This site on a DUF4280 domain-containing protein from Rhodobacterales poses a mixed chemical problem. Its loops bring aliphatic side chains, which tend to avoid water, together with arginines and backbone groups, which give up water only at a cost. A binder has to accommodate both kinds of surface at once. The candidate here is a helical minibinder of 82 residues.

Target sequence: MSFLLHQGAQVMCSHAGQANPTTASLRVKLGGQPATTMAHTYMIAGCPFTTPEPAPKPCTIVQWTTPATRLRIEGQPALLSTSQGICNGPLGVQGTPQVVMQQTRVRGQ

Starting binder: REELIYEMMNLAFEINASDDDEAMDISMDVLSGINDLADNPSKKTVDTLLKVLKKLEKTKNKDAQKKAKKMIKLLEEFKASL

Predicted complex (target, then binder):
Amino acid sequence: MSFLLHQGAQVMCSHAGQANPTTASLRVKLGGQPATTMAHTYMIAGCPFTTPEPAPKPCTIVQWTTPATRLRIEGQPALLSTSQGICNGPLGVQGTPQVVMQQTRVRGQ
Amino acid sequence: REELIYEMMNLAFEINASDDDEAMDISMDVLSGINDLADNPSKKTVDTLLKVLKKLEKTKNKDAQKKAKKMIKLLEEFKASL
């Protein structure tokens, strides 16, 4: 079962950095919080990833790849609790986003 | 016209969030119909969405019935603007 993501969703990279949307829907809300779509950039903060040397190489941004297939908001595919993606950083693809917590009322496909 | 689309979409999401599985299932078809209307505003997309809204109106869920009636009124306003 898949739920729509809104601005309050807890999304993390593979290294427990926190991904937050920098923008969200101005017109459509899910339980009082703005919905998020493919048009809304999720930026990662606090990623602790380092190489063995060590060299800090934190994830910085999410690129979603599998949004909703049946639902668009403001012309853009909605994001789901089951959406896949990649986390980018200085090495290129460094991980995947993981939806850890989301609203549990509004469902989508 | 754009405002009518968003108003209908917010109402459909409120129904989707209900504990009523039948109303929730129909709301997915309503949301799909709203997307189709926004992409291609025409008599066909209006009529298709109206059919799904009528199905929602026939459920036993009074909140969903009330919201479906609001969406039908908004859809009629949208149709008049074509």

All structures and outcomes here come from prediction, not from measurement. Each mutant of the binder is compared with the reference, the best design up to that point.

At the start, binder helix 1 presents Y6, M9, N10, F13, N16 and A17 to the target. Helix 2 contributes M24, M28, L31 and N35, along with the acidic D21, D29 and D39.

## Mutant 1: F13M+A17Q

The helix 1 pair F13M+A17Q is computed to be unfavorable. In the reference, F13 sits among target L4, V28, L30, L71, I73 and V106, while A17 rests against target R105 and hydrogen-bonds to it through the binder backbone. The mutant cannot be placed reliably. Losing the ring, enlarging position 17, or both could be responsible.

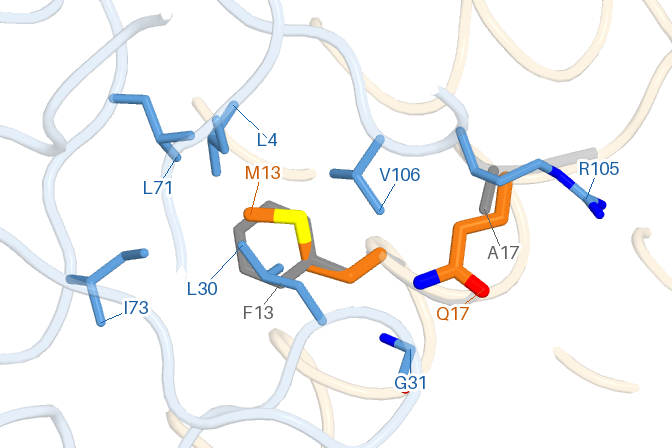
F13M+A17Q overlaid on the reference pose near target L4, L30, L71, I73, R105 and V106, with old side chains gray, new ones orange and target residues blue. Only one of the repeated predictions is pictured each time, with dashes for its possible hydrogen bonds; the text counts only contacts that most of the models share.

## Mutant 2: F13D

F13D gives a predicted loss. The model finds no convincing arrangement once aspartate replaces the ring. A carboxylate would have to shed water to sit among leucines and valines that cannot compensate its charge, which probably explains the result.

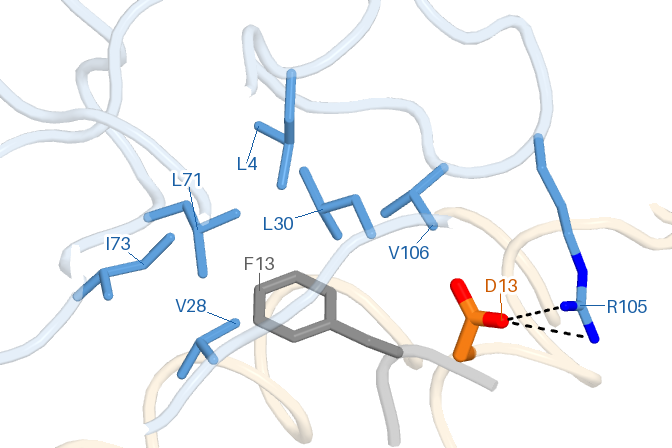
F13D with target L4, V28, L30, L71, I73, R105 and V106.

## Mutant 3: Y6H+N16W

With Y6H+N16W, predicted affinity is lower. Binder Y6 normally lies against target R27 and E74, and N16 hydrogen-bonds to the backbone of target R107. Histidine offers less surface, and tryptophan cannot copy a small amide's geometry, but the mutant's placement is uncertain and the two effects cannot be separated.

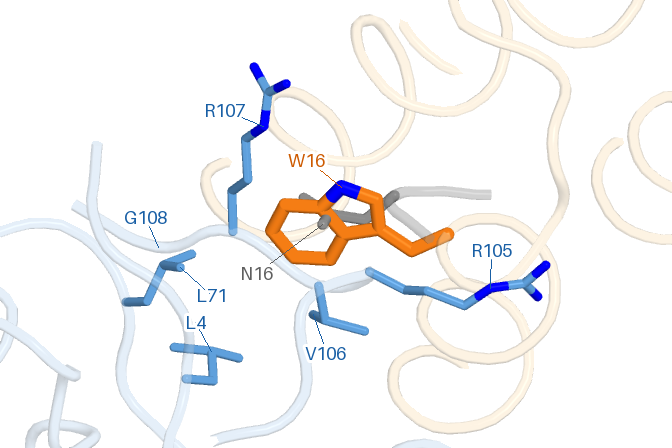
N16W with target L4, L71 and R105 through G108.

## Mutant 4: Y6D+N10M

The modelled interface deteriorates with Y6D+N10M, and no dependable complex emerges. Aspartate removes the ring beside target R27 and E74. Methionine removes the amide through which binder N10 hydrogen-bonds to the backbone of target R27 and K29. Either loss could matter.

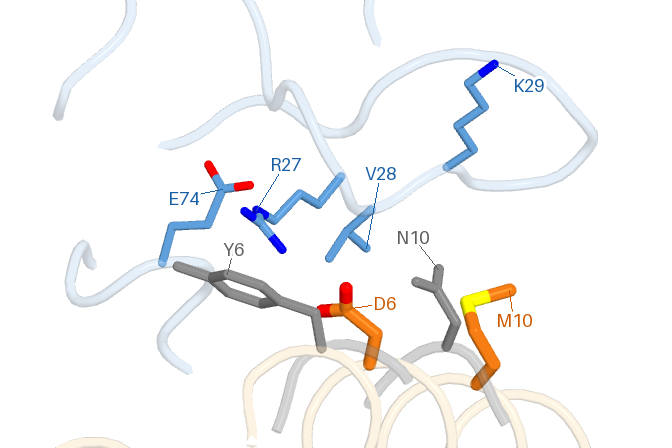
Y6D+N10M with target R27, V28, K29 and E74.

## Mutant 5: N10R+F13D

N10R+F13D is predicted to be damaging. Charged groups replace both the backbone-binding amide and the ring in the target's aliphatic cluster, leaving the binding mode unresolved. Since F13D is unfavorable alone, this says little about arginine at position 10.

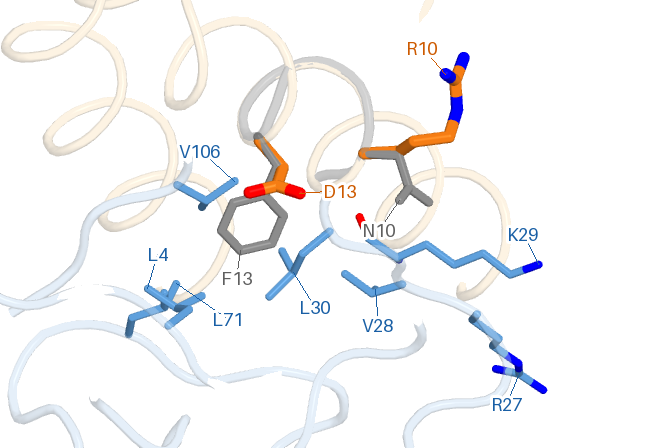
N10R+F13D superposed on the reference pose, with target L4, R27 through L30, L71 and V106.

## Mutant 6: A38E

A38E, on helix 2, brings a large predicted gain. The alanine has no persistent contact with the target, and the glutamate only grazes target G75, so direct contacts do not explain a change of this size. Extra negative charge may suit an arginine-rich site at longer range. This mutant becomes the reference.

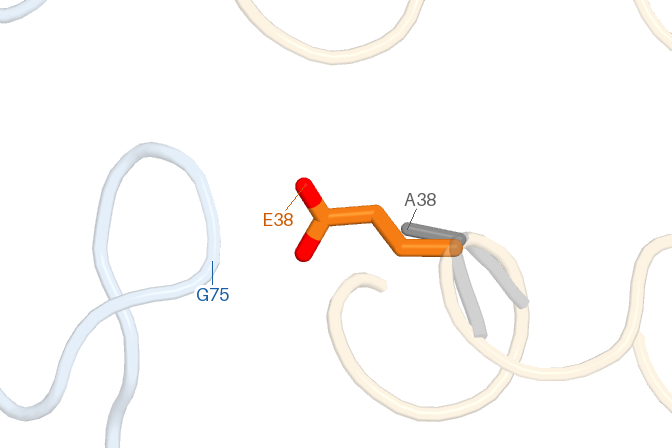
A38E beside target G75.

## Mutant 7: N10I

Predicted affinity is far lower with N10I, and the binder has no well-defined position. Isoleucine's side chain cannot replace the hydrogen bonds to the backbone of target R27 and K29. Because this mutation stands alone, it suggests that this stretch of target backbone needs a polar partner.

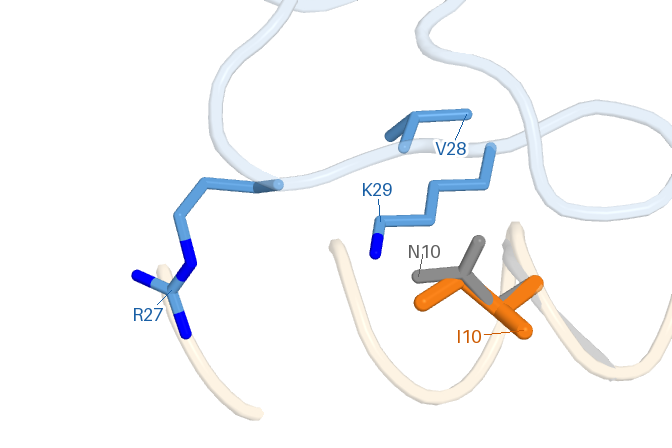
N10I overlaid on the reference pose beside target R27, V28 and K29.

## Mutant 8: N10Q+A17Y

N10Q+A17Y is computed to be strongly unfavorable. Q10 keeps the hydrogen bond to the backbone of target K29 but loses that to R27. Y17 gives up alanine's backbone bond and merely brushes target R105 and V106.

The effects spread. Binder M9, N16 and D19 lose their links to target I73, R107 and R105, respectively. Meanwhile the backbones of binder E14 and I15 bond to target R105, and binder D25 pairs with target R107. These new polar contacts apparently fail to repay the losses.

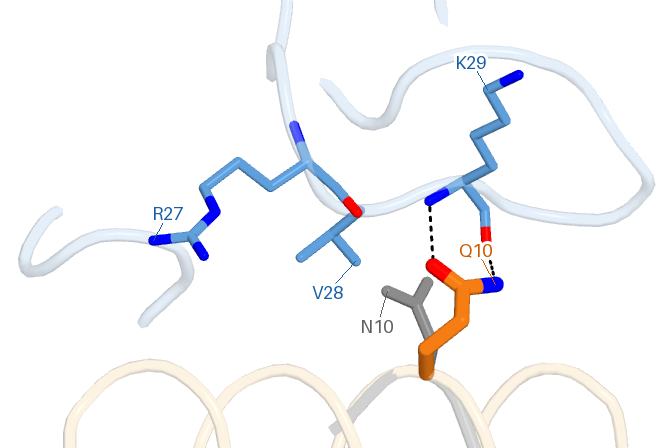
N10Q with target R27, V28 and K29.

## Mutant 9: M9Y+M24Q

A large predicted loss follows M9Y+M24Q. In the reference, M9 on helix 1 touches target I73, and M24 on helix 2 lies along target R107. A rigid ring and a polar amide may fit poorly where flexible, nonpolar methionines sit, but there is no trustworthy structure and neither mutation is tested alone.

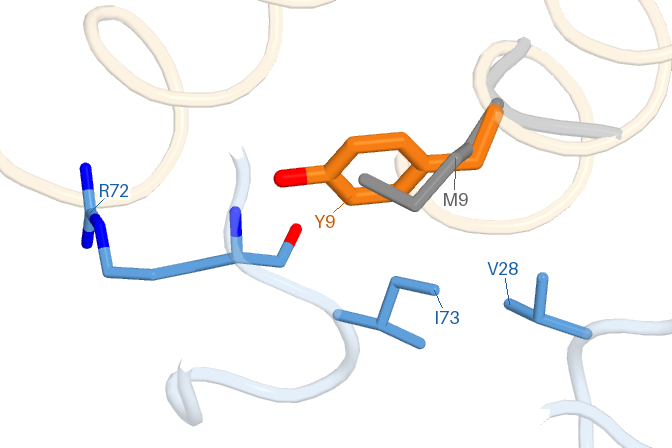
M9Y superposed on the reference pose near target V28, R72 and I73.

## Mutant 10: N35Q

The modelled interface deteriorates sharply with N35Q. On helix 2, N35 rests on target R72 and hydrogen-bonds to its backbone. Glutamine keeps both interactions, adds a bond to the backbone of target R70 and touches target L71. Elsewhere, however, binder M9 leaves target I73, and binder D19 loses its salt bridge to target R105. The extra methylene may buy local contacts at the expense of the overall fit.

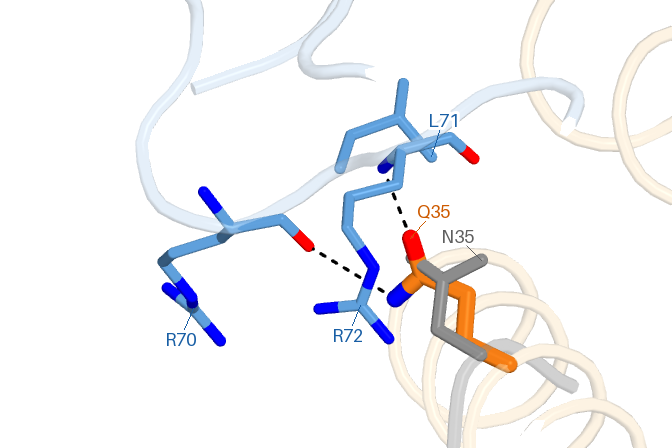
N35Q with target R70, L71 and R72.

## Mutant 11: Y6K

Y6K is predicted to be highly damaging. Lysine retains tyrosine's contact with target R27 but not with E74. The binder shifts, its M9 parts from target I73, and its N10 loses the bonds to target R27 and K29. The ring therefore seems to help seat helix 1 against this loop.

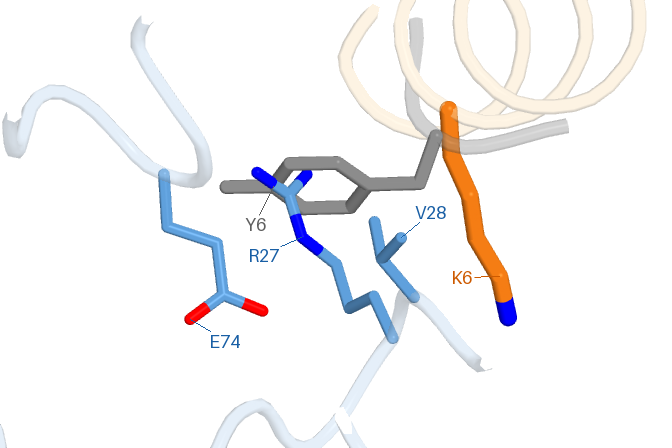
Y6K with target R27, V28 and E74.

## Mutant 12: M28L

M28L lowers predicted affinity greatly. Binder M28 reaches from helix 2 to target M1 and G108, whereas the leucine mutant yields no reliable complex. Both side chains are nonpolar, so methionine's unbranched reach and flexibility are the likely difference.

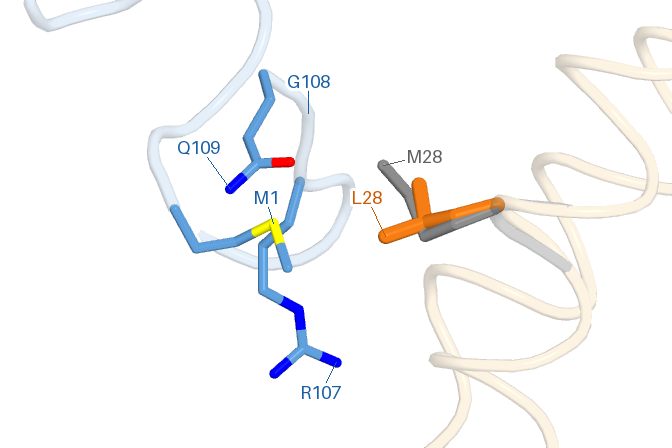
M28L overlaid on the reference pose near target M1, R107, G108 and Q109.

## Mutant 13: S32E

The modelled interface improves with S32E. Serine makes no lasting target contact from this helix 2 position. Glutamate lies against target R70 and forms a salt bridge with it, and binder M9 gains contact with target V28. Greater length and complementary charge plausibly account for the benefit. S32E joins A38E in the reference.

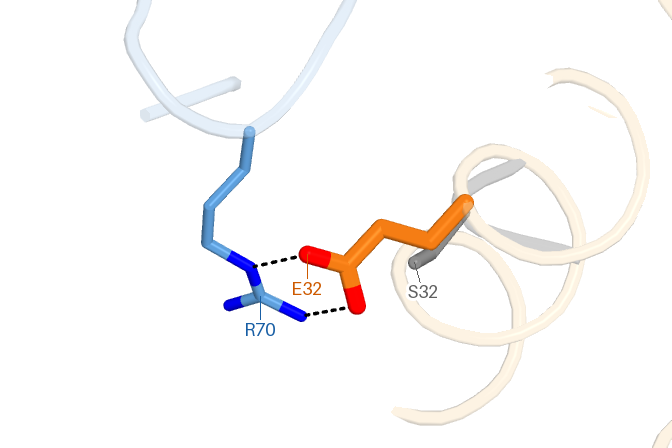
S32E beside target R70.

## Mutant 14: F13T

F13T produces a large predicted loss. Of the aliphatic cluster that phenylalanine spans, threonine reaches only target L30. Binder M9 and M28 also separate from target I73 and M1, respectively. No charge is introduced, so insufficient nonpolar bulk appears costly in itself.

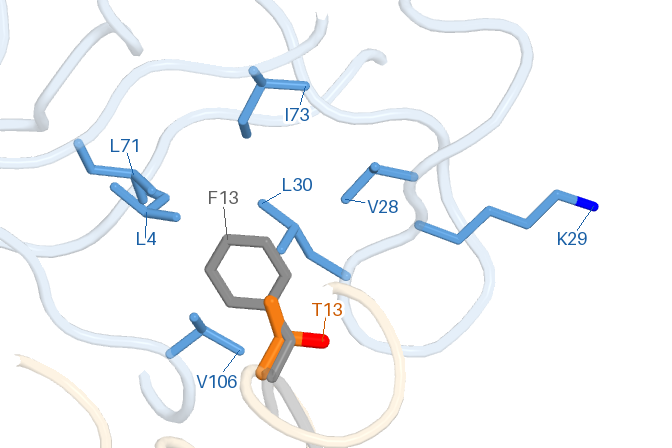
F13T with target L4, V28, K29, L30, L71, I73 and V106.

## Mutant 15: A17I

A17I is computed to be very unfavorable. Alanine's close contact and backbone hydrogen bond with target R105 disappear, and isoleucine finds no stable partner. Binder N16 also loses its bond to target R107, and binder M28 its contact with target M1. The larger side chain probably prevents a close approach by this part of helix 1.

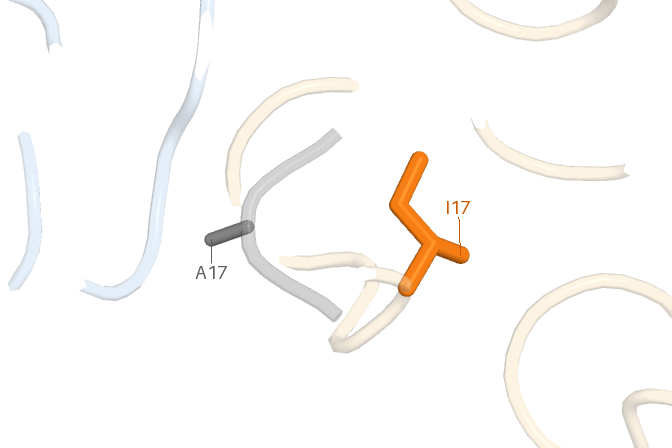
A17I with the old binder superposed on the new pose, where no target residue is near enough to draw.

## Mutant 16: F13V+N35Q

For F13V+N35Q, predicted affinity is much lower. Valine retains only target V106 from the ring's partners. Q35 again bonds to the backbone of target R70 as well as R72, while binder M9 and M28 lose target I73 and M1. The valine may underfill the cluster, but N35Q is unfavorable alone, so valine's share is unknown.

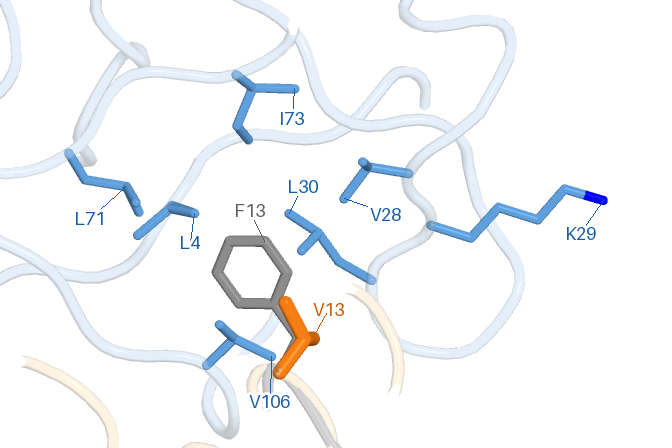
F13V with target L4, V28, K29, L30, L71, I73 and V106.

## Mutant 17: F13D

On the reference carrying S32E+A38E, F13D is predicted to be severely damaging. Without the ring in the aliphatic cluster, the binder again has no credible placement. The added glutamates apparently cannot offset a charge facing nonpolar side chains.

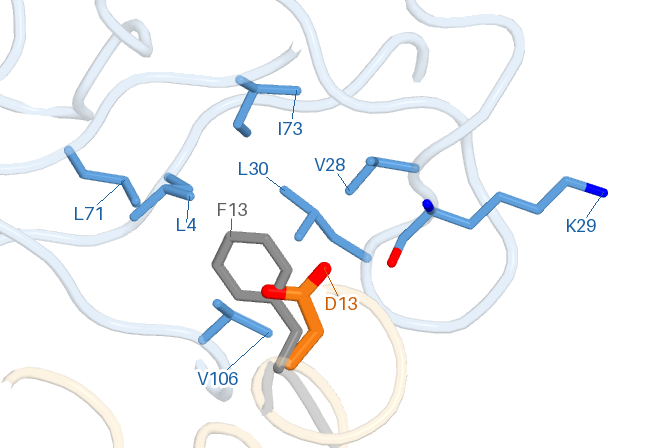
F13D overlaid on the reference pose among target L4, V28, K29, L30, L71, I73 and V106.

## Mutant 18: E2M+T48K

E2M+T48K is predicted to be advantageous. On helix 1, E2 only skims target R27, and M2 has no consistent target contact. Position 48, on helix 3, has none as either threonine or lysine. The contacts do not explain the gain, and neither mutation can be credited separately. Both pass into the reference.

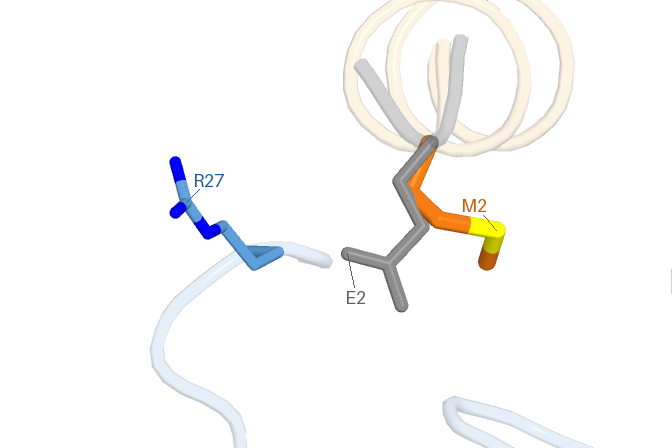
E2M with target R27.

## Mutant 19: A17L

With A17L, the modelled interface deteriorates greatly. Leucine loses alanine's hold on target R105 and gains no lasting contact in return. Binder N16 disengages from target V106 and R107, and binder M24 from target M1. Leucine branches farther from the backbone than isoleucine yet also fares badly, which points to size as the problem.

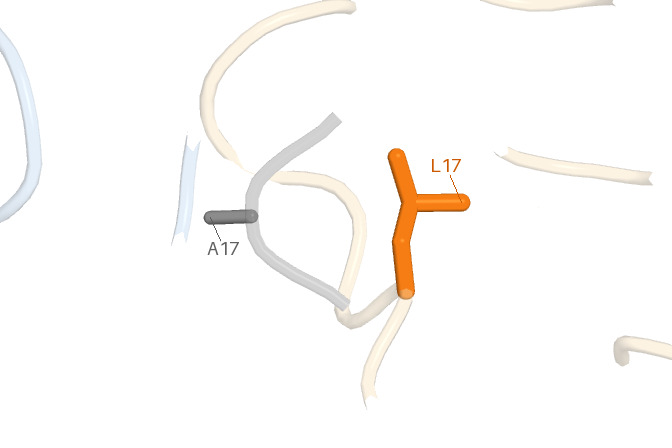
A17L with the old binder overlaid on the new pose and no target residue close enough to show.

## What the predictions favor

The best design is mutant 18, which carries E2M+S32E+A38E+T48K. It shows a large predicted gain over the start, and its interface is modelled with confidence.

Final binder: RMELIYEMMNLAFEINASDDDEAMDISMDVLEGINDLEDNPSKKTVDKLLKVLKKLEKTKNKDAQKKAKKMIKLLEEFKASL

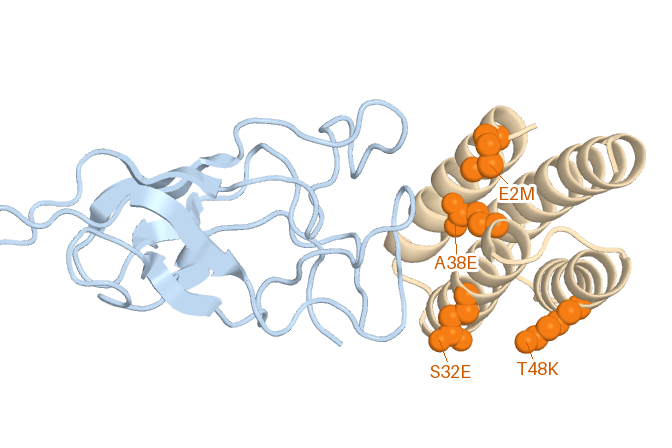
The final complex, with the target pale blue, the binder pale orange and side chains that differ from the start as orange spheres.

On binder helix 1, the predictions favor phenylalanine at position 13 to span the target's aliphatic cluster, asparagine at 10 to bond with loop backbone, tyrosine at 6 beside target R27 and E74, and a small alanine at 17 next to target R105. Binder M9 and N16 add nonpolar contact and a bond to target backbone, though neither is varied alone.

On helix 2, they favor flexible methionine at 28 and the short amide of asparagine at 35, with M24 and L31 supplying further nonpolar contact. Acidic side chains suit this face: binder D29 and E32 pair with target R70, binder D39 pairs with target R72, and glutamate at 38 helps for reasons the contacts leave open.

The predictions disfavor a small or charged residue at binder position 13, bulk at 17, loss of the amide at 10 and lysine at 6. Even the conservative N35Q and M28L are computed to be costly, which suggests that this target distinguishes side chains by length and shape as well as by chemical class.